Target, a helix-turn-helix domain-containing protein from Ktedonobacterales: MPATETAKGDAPPIRMLLTMRQVAQALSLSLRFANTLVLTGQIRSVKIGRSRRVWVADLQAFVERQAELS

Starting antibody Fv: VH: QVQLVQSGAEVKKPGSSVKVSCKASGGTSNNLSVSWVRQAPGQGLEWMGWIISFNGRINYAQKFQGRVIITADESSNTAYMELNSLKSEDTAVYYCAKGKLFLDIEALKIVAYTMNIWGQGTMVTVSS VL: DIVLTQTPLSLPVSLGDQASISCRSSQSLLLSDGNNNLHWYLQKPGQSPKLLIYKASNRFSGVPDRFSGSGSGTDFTLKISRVEAEDLGVYFCSQGYINKPTTFGAGTKLELK

The predicted pose of the binder on its target:
Amino acid sequence: MPATETAKGDAPPIRMLLTMRQVAQALSLSLRFANTLVLTGQIRSVKIGRSRRVWVADLQAFVERQAELS
Amino acid sequence: QVQLVQSGAEVKKPGSSVKVSCKASGGTSNNLSVSWVRQAPGQGLEWMGWIISFNGRINYAQKFQGRVIITADESSNTAYMELNSLKSEDTAVYYCAKGKLFLDIEALKIVAYTMNIWGQGTMVTVSS
Amino acid sequence: DIVLTQTPLSLPVSLGDQASISCRSSQSLLLSDGNNNLHWYLQKPGQSPKLLIYKASNRFSGVPDRFSGSGSGTDFTLKISRVEAEDLGVYFCSQGYINKPTTFGAGTKLELK
């Protein structure tokens, strides 16, 4: 079951999903503001049960959009 | 392709202020990370400051602290640099540059950046 | 602030020569992931600076493979295997930590003999 989470997407890293606390830490944001970015669709997330998680690749993509878009 | 287009050249008197705009075009991002770098005639590059719009972090070079104001308007994809109390030594070409941020996955933080897209520059001349 | 010292400040060449430019940092630029926070820019006459090399050794998109970067920690080198006319201009090394002022080397002017 845990090994199949990569089958649905192009998420290559072994440490693939981040908690919202980890997202907030990475971006130097409050948890509330990080949740706002996710809820407004600026960062893609997934729900696993009651928990909301963010793929590392999606966090990287958000950070990269700061400099260049295609 | 993303491009940065800056406002036109300005001639200013000592003691006045200038506000240079930097519009990002050809992109769709609501997140604008911009550095401001100036170059006096025949001189090297001097970093003035940057803004990361999504987390509101602004950092100024100590030399310009108190005289420079860097802002961003995400709705128009435009960053601004205002330099107050102009002196003849402020005569320079002012560049905006859009930064690529580097996330350290192990540390879970943004640690570094480069300036991968530069505006065309804005000449500001300060003379009597 | 992190001081970057470039040598030489002026580098006269003939077209087709190999060129080598050094950048020395007052502090280590090695990141925890093994990359180095050292970047190279070229400013051609009358133009804005353009990124050539990022993180010491990675060529930016569209940069010819005659450009190469190397080094780690405090000592870095930019090499041009065969100088062409479009390579003339001023080369700057730079570092960009998010939590520190960004700094540039003084520049190396690559010019014809």
């Amino acid at each position: 079951m845990p090994a199949t989470e990569t089958a649905k997407g192009d998420a290559p890293p072994i440490r693939m999903l981040l908690t919202m606390r980890q997202v907030a830490q990475a971006l130097s944001l409050s948890l509330r503001f990080a949740n706002t970015l996710v809820l407004t669709g600026q960062i893609r997330s997934v729900k696993i049960g009651r928990s909301r998680r963010v793929w590392v690749a999606d966090l990287q993509a958000f950070v990269e959009r700061q400099a260049e878009l295609s | 392709q993303v491009q940065l287009v800056q406002s036109g050249a300005e001639v200013k008197k000592p003691g006045s202020s200038v506000k240079v705009s930097c519009k990002a075009s050809g992109g769709t991002s609501n997140n604008l990370s911009v550095s401001w770098v100036r170059q006096a005639p025949g001189q090297g590059l001097e970093w003035m400051g940057w803004i990361i719009s999504f987390n509101g972090r602004i950092n100024y070079a100590q030399k310009f602290q108190g005289r420079v104001i860097i802002t961003a308007d995400e709705s128009s994809n435009t960053a601004y640099m205002e330099l107050n109390s102009l002196k003849s030594e402020d005569t320079a070409v002012y560049y905006c540059a859009k930064g690529k941020l580097f996330l350290d996955i192990e540390a879970l933080k943004i640690v570094a950046y480069t300036m991968n897209i530069w505006g065309q520059g804005t000449m500001v001349t300060v003379s009597s | 602030d992190i001081v970057l010292t470039q040598t030489p400040l002026s580098l006269p060449v003939s077209l087709g020569d190999q060129a080598s430019i050094s950048c020395r940092s007052s502090q280590s630029l090695l990141l925890s992931d093994g990359n180095n926070n050292l970047h190279w820019y070229l400013q051609k006459p009358g133009q804005s600076p353009k990124l050539l090399i990022y993180k010491a050794s990675n060529r930016f998109s569209g940069v010819p493979d005659r450009f190469s970067g190397s080094g780690s920690g405090t000592d870095f080198t930019l090499k041009i295997s065969r100088v062409e006319a479009e390579d003339l201009g001023v080369y700057f090394c730079s570092q960009g930590y998010i939590n520190k002022p960004t700094t540039f080397g003084a520049g190396t002017k690559l010019e014809l003999k």

The site was a largely hydrophobic helical surface, formed by target Ala26, Leu27, Val56, Leu59, Phe62 and Val63, with Leu18 alongside. It continued into the more polar C-terminal tail, Arg65 to Ser70. The heavy chain (HC) made the starting contacts, mostly through CDR-H3, and the light chain (LC) made none. Antibody residues carry a chain label here, and numbering is sequential along each chain. All structures and binding effects were predicted from modelled interfaces, and none was measured.

## Mutant 1: HC I105P

Binding was evaluated for HC I105P, which was predicted neither to help nor to hurt. In CDR-H3, HC Ile105 had rested against target Val56, whereas proline only grazed Val56 and Gln60. The pose shifted, bringing HC Leu103 onto target Val63 while contacts with Gln22, Ala67 and Glu68 were lost. The gain may have offset the losses. The starting design remained the baseline.

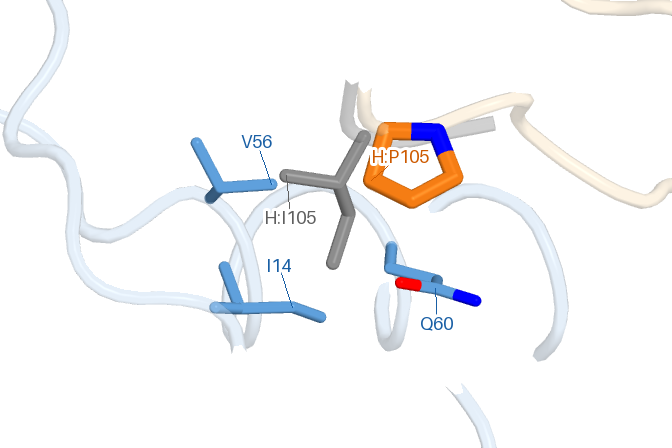
HC I105P near target Ile14, Val56 and Gln60, with the old binder laid onto the new pose, the old side chain gray, the new one orange and target residues blue. Throughout, dashed lines are the polar contacts of just the one model drawn; only those that persist from model to model count as bonds in the text.

## Mutant 2: HC N55R

Set against the baseline, HC N55R was an equivalent binder in the prediction. HC Asn55, in CDR-H2, had hydrogen-bonded to the backbone of target Leu27. Arginine bonded to target Ser28 instead and still lay against Leu29. This edge of the site seemed to accept either polar side chain, and the swap was not kept.

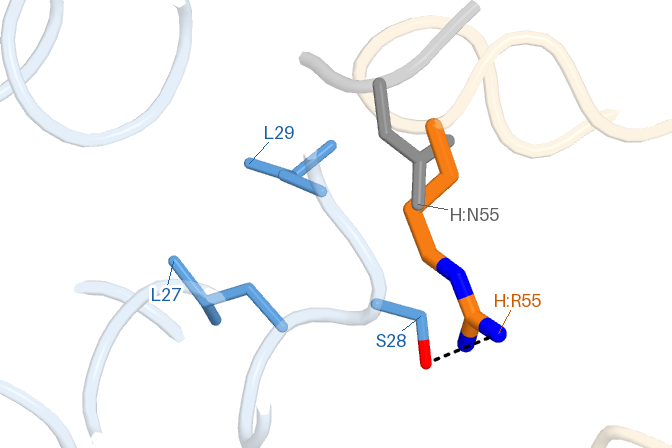
HC N55R beside target Leu27, Ser28 and Leu29.

## Mutant 3: HC S33A/L108V/K109G

The model estimated that HC S33A/L108V/K109G diminished binding. HC Leu108 had packed against target Leu18 and Gln22 and shared a backbone hydrogen bond with Ala26. HC Ser33 and HC Lys109 had only brushed target Gln66 and Ala26, respectively. The mutant could not be placed reliably. Glycine may have loosened CDR-H3, but no single swap could be blamed, and the baseline stood.

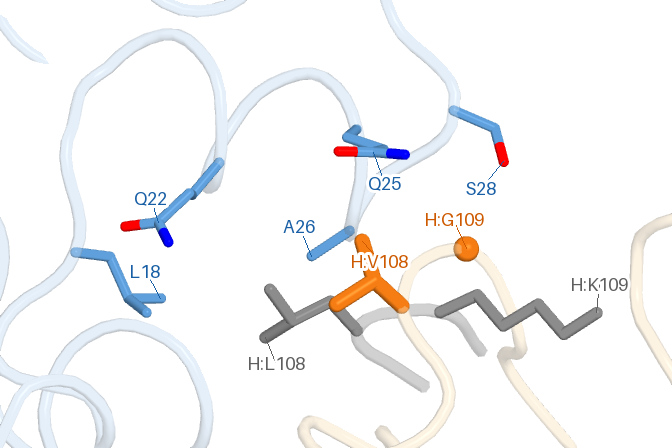
HC L108V and K109G with target Leu18, Gln22 and Ala26.

## Mutant 4: HC G26Q/G27M

Introduced into the baseline, HC G26Q/G27M boosted predicted binding. In CDR-H1, HC Gly27 had scarcely reached target Leu69, while methionine supplied a flexible nonpolar side chain that settled on Ala67. HC position 26 made no steady contact before or after. Elsewhere, HC Lys98 left target Ala67 and HC Asn116 lost its bond to Glu68. Methionine was the likelier contributor, though replacing two glycines could also have stiffened the loop. Both swaps were carried forward.

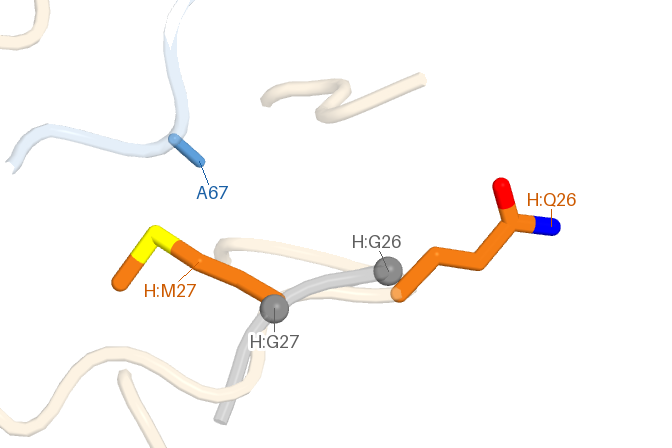
HC G26Q/G27M near target Ala67, with the old binder laid onto the new pose.

## Mutant 5: HC L103F/E106L/V108 region

HC L103F/E106L/L108V was evaluated next, and it helped modelled binding. All three sat in CDR-H3. HC Phe103 kept leucine's contacts with target Leu59, Gln60 and Val63, reached Ala26 as well, and made backbone hydrogen bonds to Gln60 and Glu64. HC Glu106 had lacked a steady partner, but leucine there found target Ile14. HC Val108 held on to target Leu18 and added Val56.

An aromatic ring and the exchange of a charge for a hydrocarbon both plausibly suited this greasy surface, although the comparison could not divide the credit. The triple mutant became the baseline.

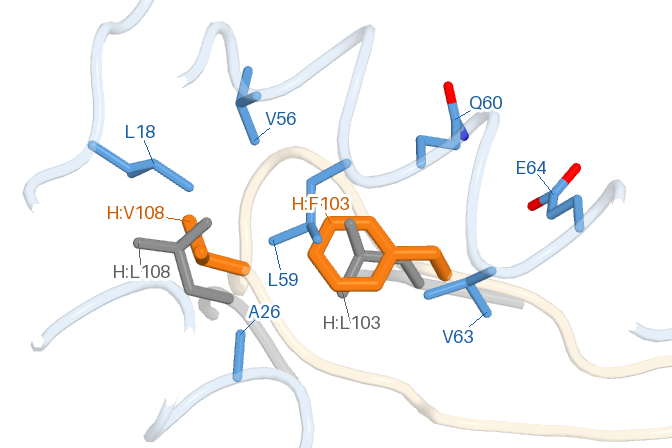
HC L103F and L108V among target Leu18, Ala26, Val56, Leu59, Gln60, Val63 and Glu64.

## Mutant 6: HC S29I/N31Y/R57L

Compared with the baseline, HC S29I/N31Y/R57L was predicted to be a weaker binder. HC Ser29 had by now been hydrogen-bonding to target Gln66 and touching Leu69, and isoleucine kept neither contact as the pose moved. HC Tyr31 retained asparagine's packing against target Gln66 and added a bond to Gln42. HC position 57 stayed at the fringe of target Ser28. Losing the serine's hold on the tail may have outweighed the new bond, and the set was dropped.

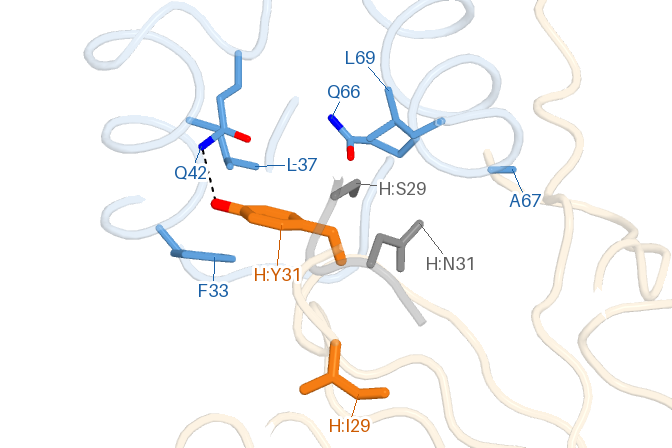
HC N31Y and S29I with target Gln42, Gln66, Ala67 and Leu69.

## Mutant 7: HC S33L

By the model's estimate, HC S33L boosted binding. Neither serine nor leucine at this CDR-H1 position made steady contact with the target. The pose changed, however, so that HC Val2 and HC Thr28 packed against target Glu68 and HC Ser29 made a backbone hydrogen bond to it. The effect was presumably indirect, perhaps through leucine packing within the antibody and repositioning the loop. The swap joined the baseline.

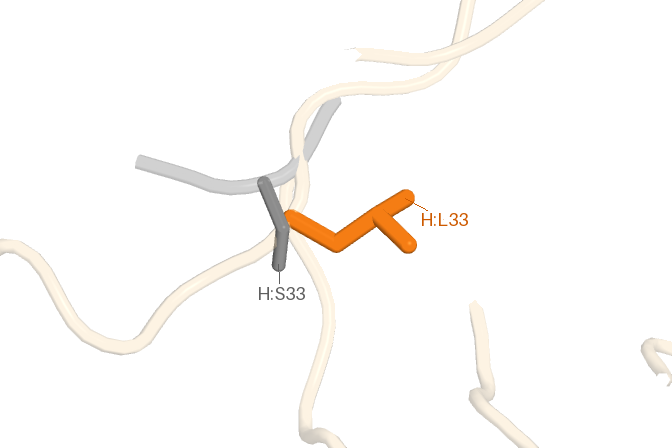
HC S33L, with no target residue close enough to be drawn.

## Mutant 8: HC F103L

Put into the baseline, HC F103L greatly impaired predicted binding. This reversion isolated one swap from mutant 5. Leucine still touched target Leu59, Gln60 and Val63 and kept the backbone bond to Glu64, but it lost Ala26 and the bond to Gln60. The pose shifted, and CDR-H1 gave up contacts with target Gln66 and Glu68, while new ones formed elsewhere with Glu64 and Ala67. Hydrophobicity alone was apparently insufficient, and the ring's reach across to target Ala26 probably mattered. HC Phe103 stayed.

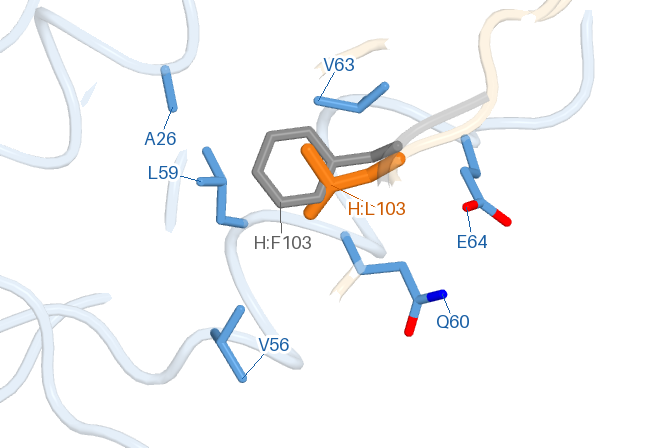
HC F103L with target Ala26, Leu59, Gln60, Val63 and Glu64.

## Mutant 9: HC S29D

Binding was computed for HC S29D, and the swap hurt it badly. The backbone hydrogen bond from HC Ser29 to target Glu68 disappeared, leaving aspartate in glancing contact with Ala67. HC Asn116 also came off target Leu69. Repulsion between the new carboxylate and target Glu68 was a plausible cause, though neutral isoleucine had also lost the tail in mutant 6, so size or shape may have counted too. Serine was retained.

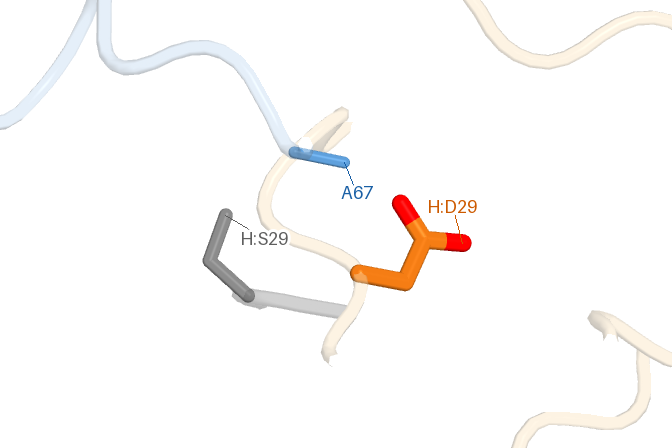
HC S29D near target Ala67, with the old binder laid onto the new pose.

## Mutant 10: HC V108F/T114S

Against the baseline, HC V108F/T114S was a far weaker binder in the model. HC Val108 had sat against target Leu18, while HC Thr114 had no consistent target contact. No dependable pose emerged to show what replaced this. A ring may have been too bulky where leucine and valine had both fitted, but an effect of HC Ser114 on the loop could not be excluded. Neither swap was kept.

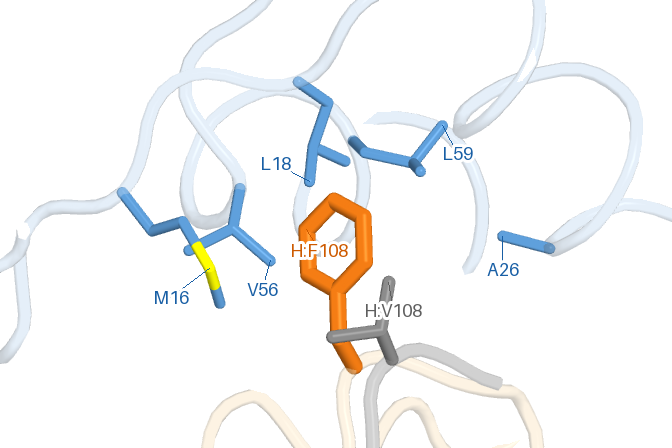
HC V108F laid onto the earlier design's pose, near target Met16, Leu18, Ala26, Val56 and Leu59.

## Mutant 11: HC F103P/N116T

The model estimated that HC F103P/N116T sharply diminished binding. HC Phe103 had occupied the middle of the hydrophobic patch, and HC Asn116 had leaned on target Leu69. The mutant's placement was uncertain. Proline lacks both the aromatic ring and a backbone NH, so it probably disturbed packing and hydrogen bonding together, although threonine may have contributed. The baseline was unchanged.

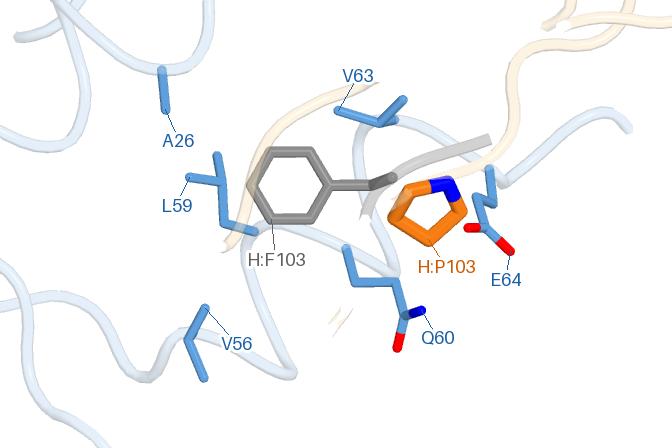
HC F103P laid onto the earlier design's pose, with target Ala26, Leu59, Gln60, Val63 and Glu64.

## Mutant 12: HC L32N/F103T

Swapped into the baseline, HC L32N/F103T severely impaired computed binding. HC Leu32 had lain against target Gln66 and Leu69, and HC Phe103 had spanned Ala26, Leu59, Gln60 and Val63. Smaller, more polar side chains would be expected to cover both patches poorly, but there was no trustworthy pose to confirm it. The pair was discarded.

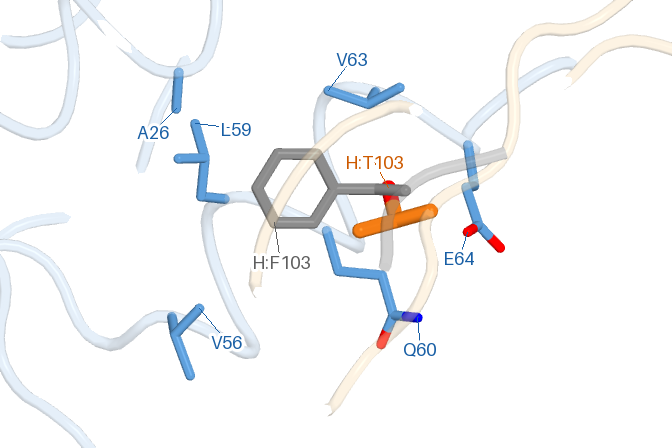
HC F103T laid onto the earlier design's pose, with target Ala26, Leu59, Gln60 and Val63.

## Mutant 13: HC I110F/I117Q

When evaluated, HC I110F/I117Q was predicted to hurt binding substantially. These CDR-H3 isoleucines had each met an aliphatic partner, HC Ile110 at target Val63 and HC Ile117 at target Leu69. The model could not settle on a complex. Crowding by phenylalanine, a poor match between glutamine and leucine, or both could have been responsible. Both isoleucines stayed.

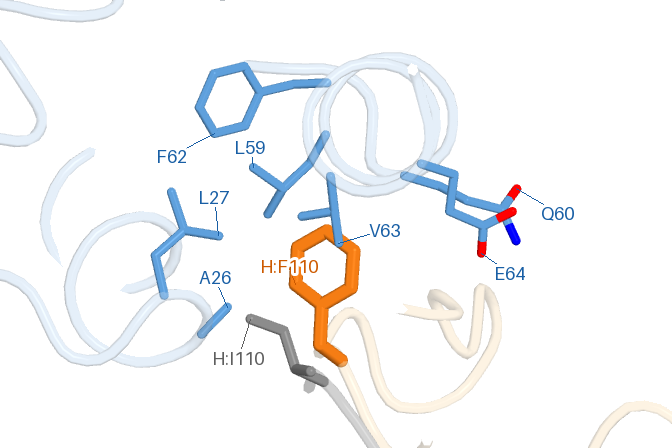
HC I110F laid onto the earlier design's pose, near target Ala26, Leu27, Leu59, Phe62 and Val63.

## Mutant 14: HC G99R

Set beside the baseline, HC G99R was predicted to be a much weaker binder. HC Gly99, at the start of CDR-H3, had only skimmed target Leu69, and the mutant gave no reliable pose, so contacts did not explain the loss. The loop may have needed glycine's small size or backbone freedom. The swap was rejected.

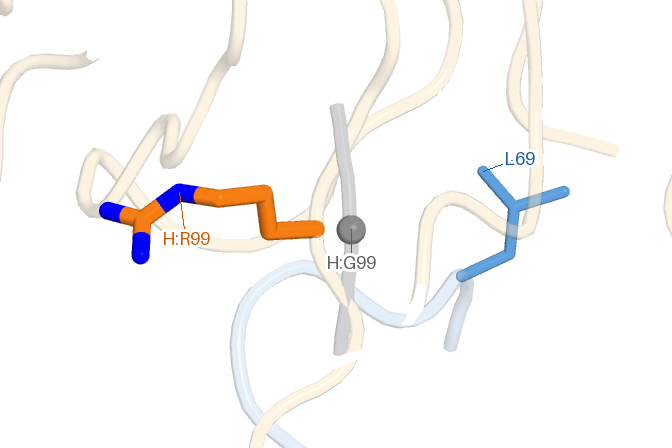
HC G99R near target Leu69.

## Mutant 15: HC F54L/G99V

In the model's estimate, HC F54L/G99V greatly diminished binding. In CDR-H2, HC Phe54 had covered target Leu27 and Leu29, whereas leucine lay on Phe62. HC Val99 lost even glycine's faint touch on target Leu69. The shifted pose gained contacts with target Glu64, Ala67 and Ser70, but HC Val2 and HC Ser29 let go of Glu68, and HC Asn31 lost its bond to the Phe62 backbone. This fitted a need for glycine at HC position 99 without clearing the other swap, and the baseline held.

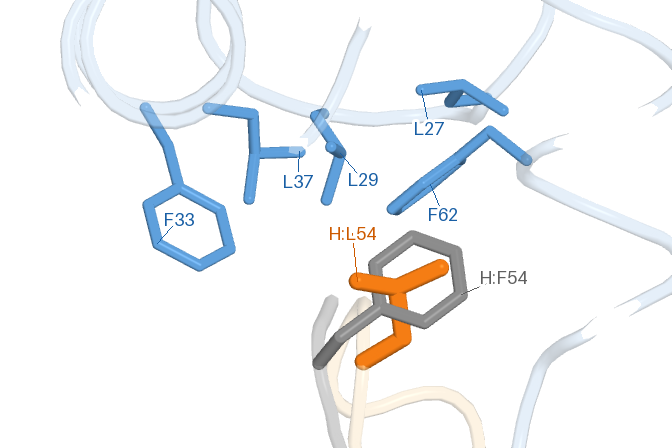
HC F54L with target Leu27, Leu29, Phe33, Leu37 and Phe62.

## Mutant 16: HC S29I/G99Y/I117S

Placed in the baseline, HC S29I/G99Y/I117S strongly impaired predicted binding. All three positions had faced the target's tail, with HC Ser29 bonded to Glu68, HC Ile117 against Leu69 and HC Gly99 just within reach of it. No convincing pose was found. Each position had figured in an earlier loss, so any of the swaps could have contributed, and none was kept.

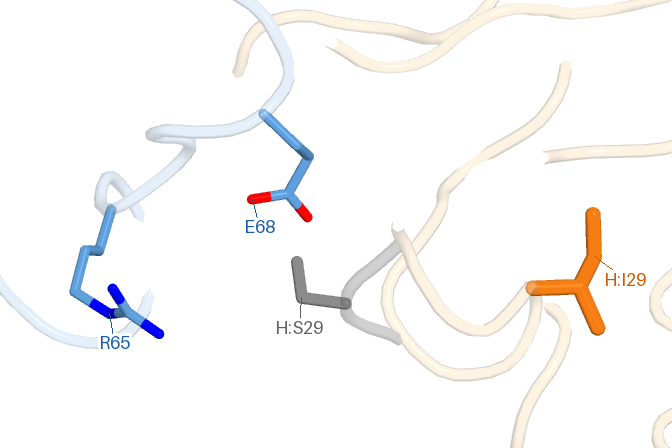
HC S29I laid onto the earlier design's pose, near target Arg65 and Glu68.

## The final design

The best design overall was mutant 7: VH: QVQLVQSGAEVKKPGSSVKVSCKASQMTSNNLLVSWVRQAPGQGLEWMGWIISFNGRINYAQKFQGRVIITADESSNTAYMELNSLKSEDTAVYYCAKGKLFFDILAVKIVAYTMNIWGQGTMVTVSS VL: DIVLTQTPLSLPVSLGDQASISCRSSQSLLLSDGNNNLHWYLQKPGQSPKLLIYKASNRFSGVPDRFSGSGSGTDFTLKISRVEAEDLGVYFCSQGYINKPTTFGAGTKLELK

It carried HC G26Q/G27M/S33L/L103F/E106L/L108V with the LC unchanged. It was predicted to bind far better than the start, with moderate confidence in the modelled interface.

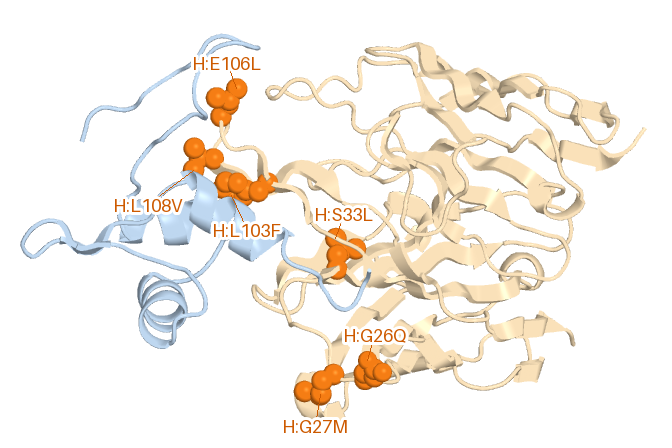
The whole final complex, with the target pale blue, the binder pale orange and side chains that differ from the start as orange spheres.

## What this target wants

On the helical patch, the predictions favored a hydrophobic CDR-H3 built around HC Phe103, which bridged target Ala26, Leu59, Gln60 and Val63 and which even leucine could not replace. Aliphatic side chains surrounded it: HC Ile105 on target Ile14 and Val56, HC Leu106 on Ile14, HC Val108 on Leu18, and HC Leu101 and Ile110 on Val63. At the edge, HC Phe54 covered target Leu27 and Leu29, and HC position 55 accepted either asparagine or arginine.

Along the tail, they favored a small, uncharged HC Ser29 with its backbone bonded to target Glu68, and nonpolar HC Leu32 and Ile117 against Leu69. They also favored residues with little or no direct contact in the final model, namely HC Leu33, HC Gly99 and the HC Gln26 and Met27 pair, which may have shaped the loops.

The clearest things to avoid, judged by single swaps, were losing the ring at HC 103, placing aspartate at HC 29 and replacing HC Gly99 with a bulky residue. More tentatively, because these came only in combinations, the predictions disfavored aromatic bulk at HC 108 or 110, polar residues at HC 32 or 117, and a smaller side chain at HC 54.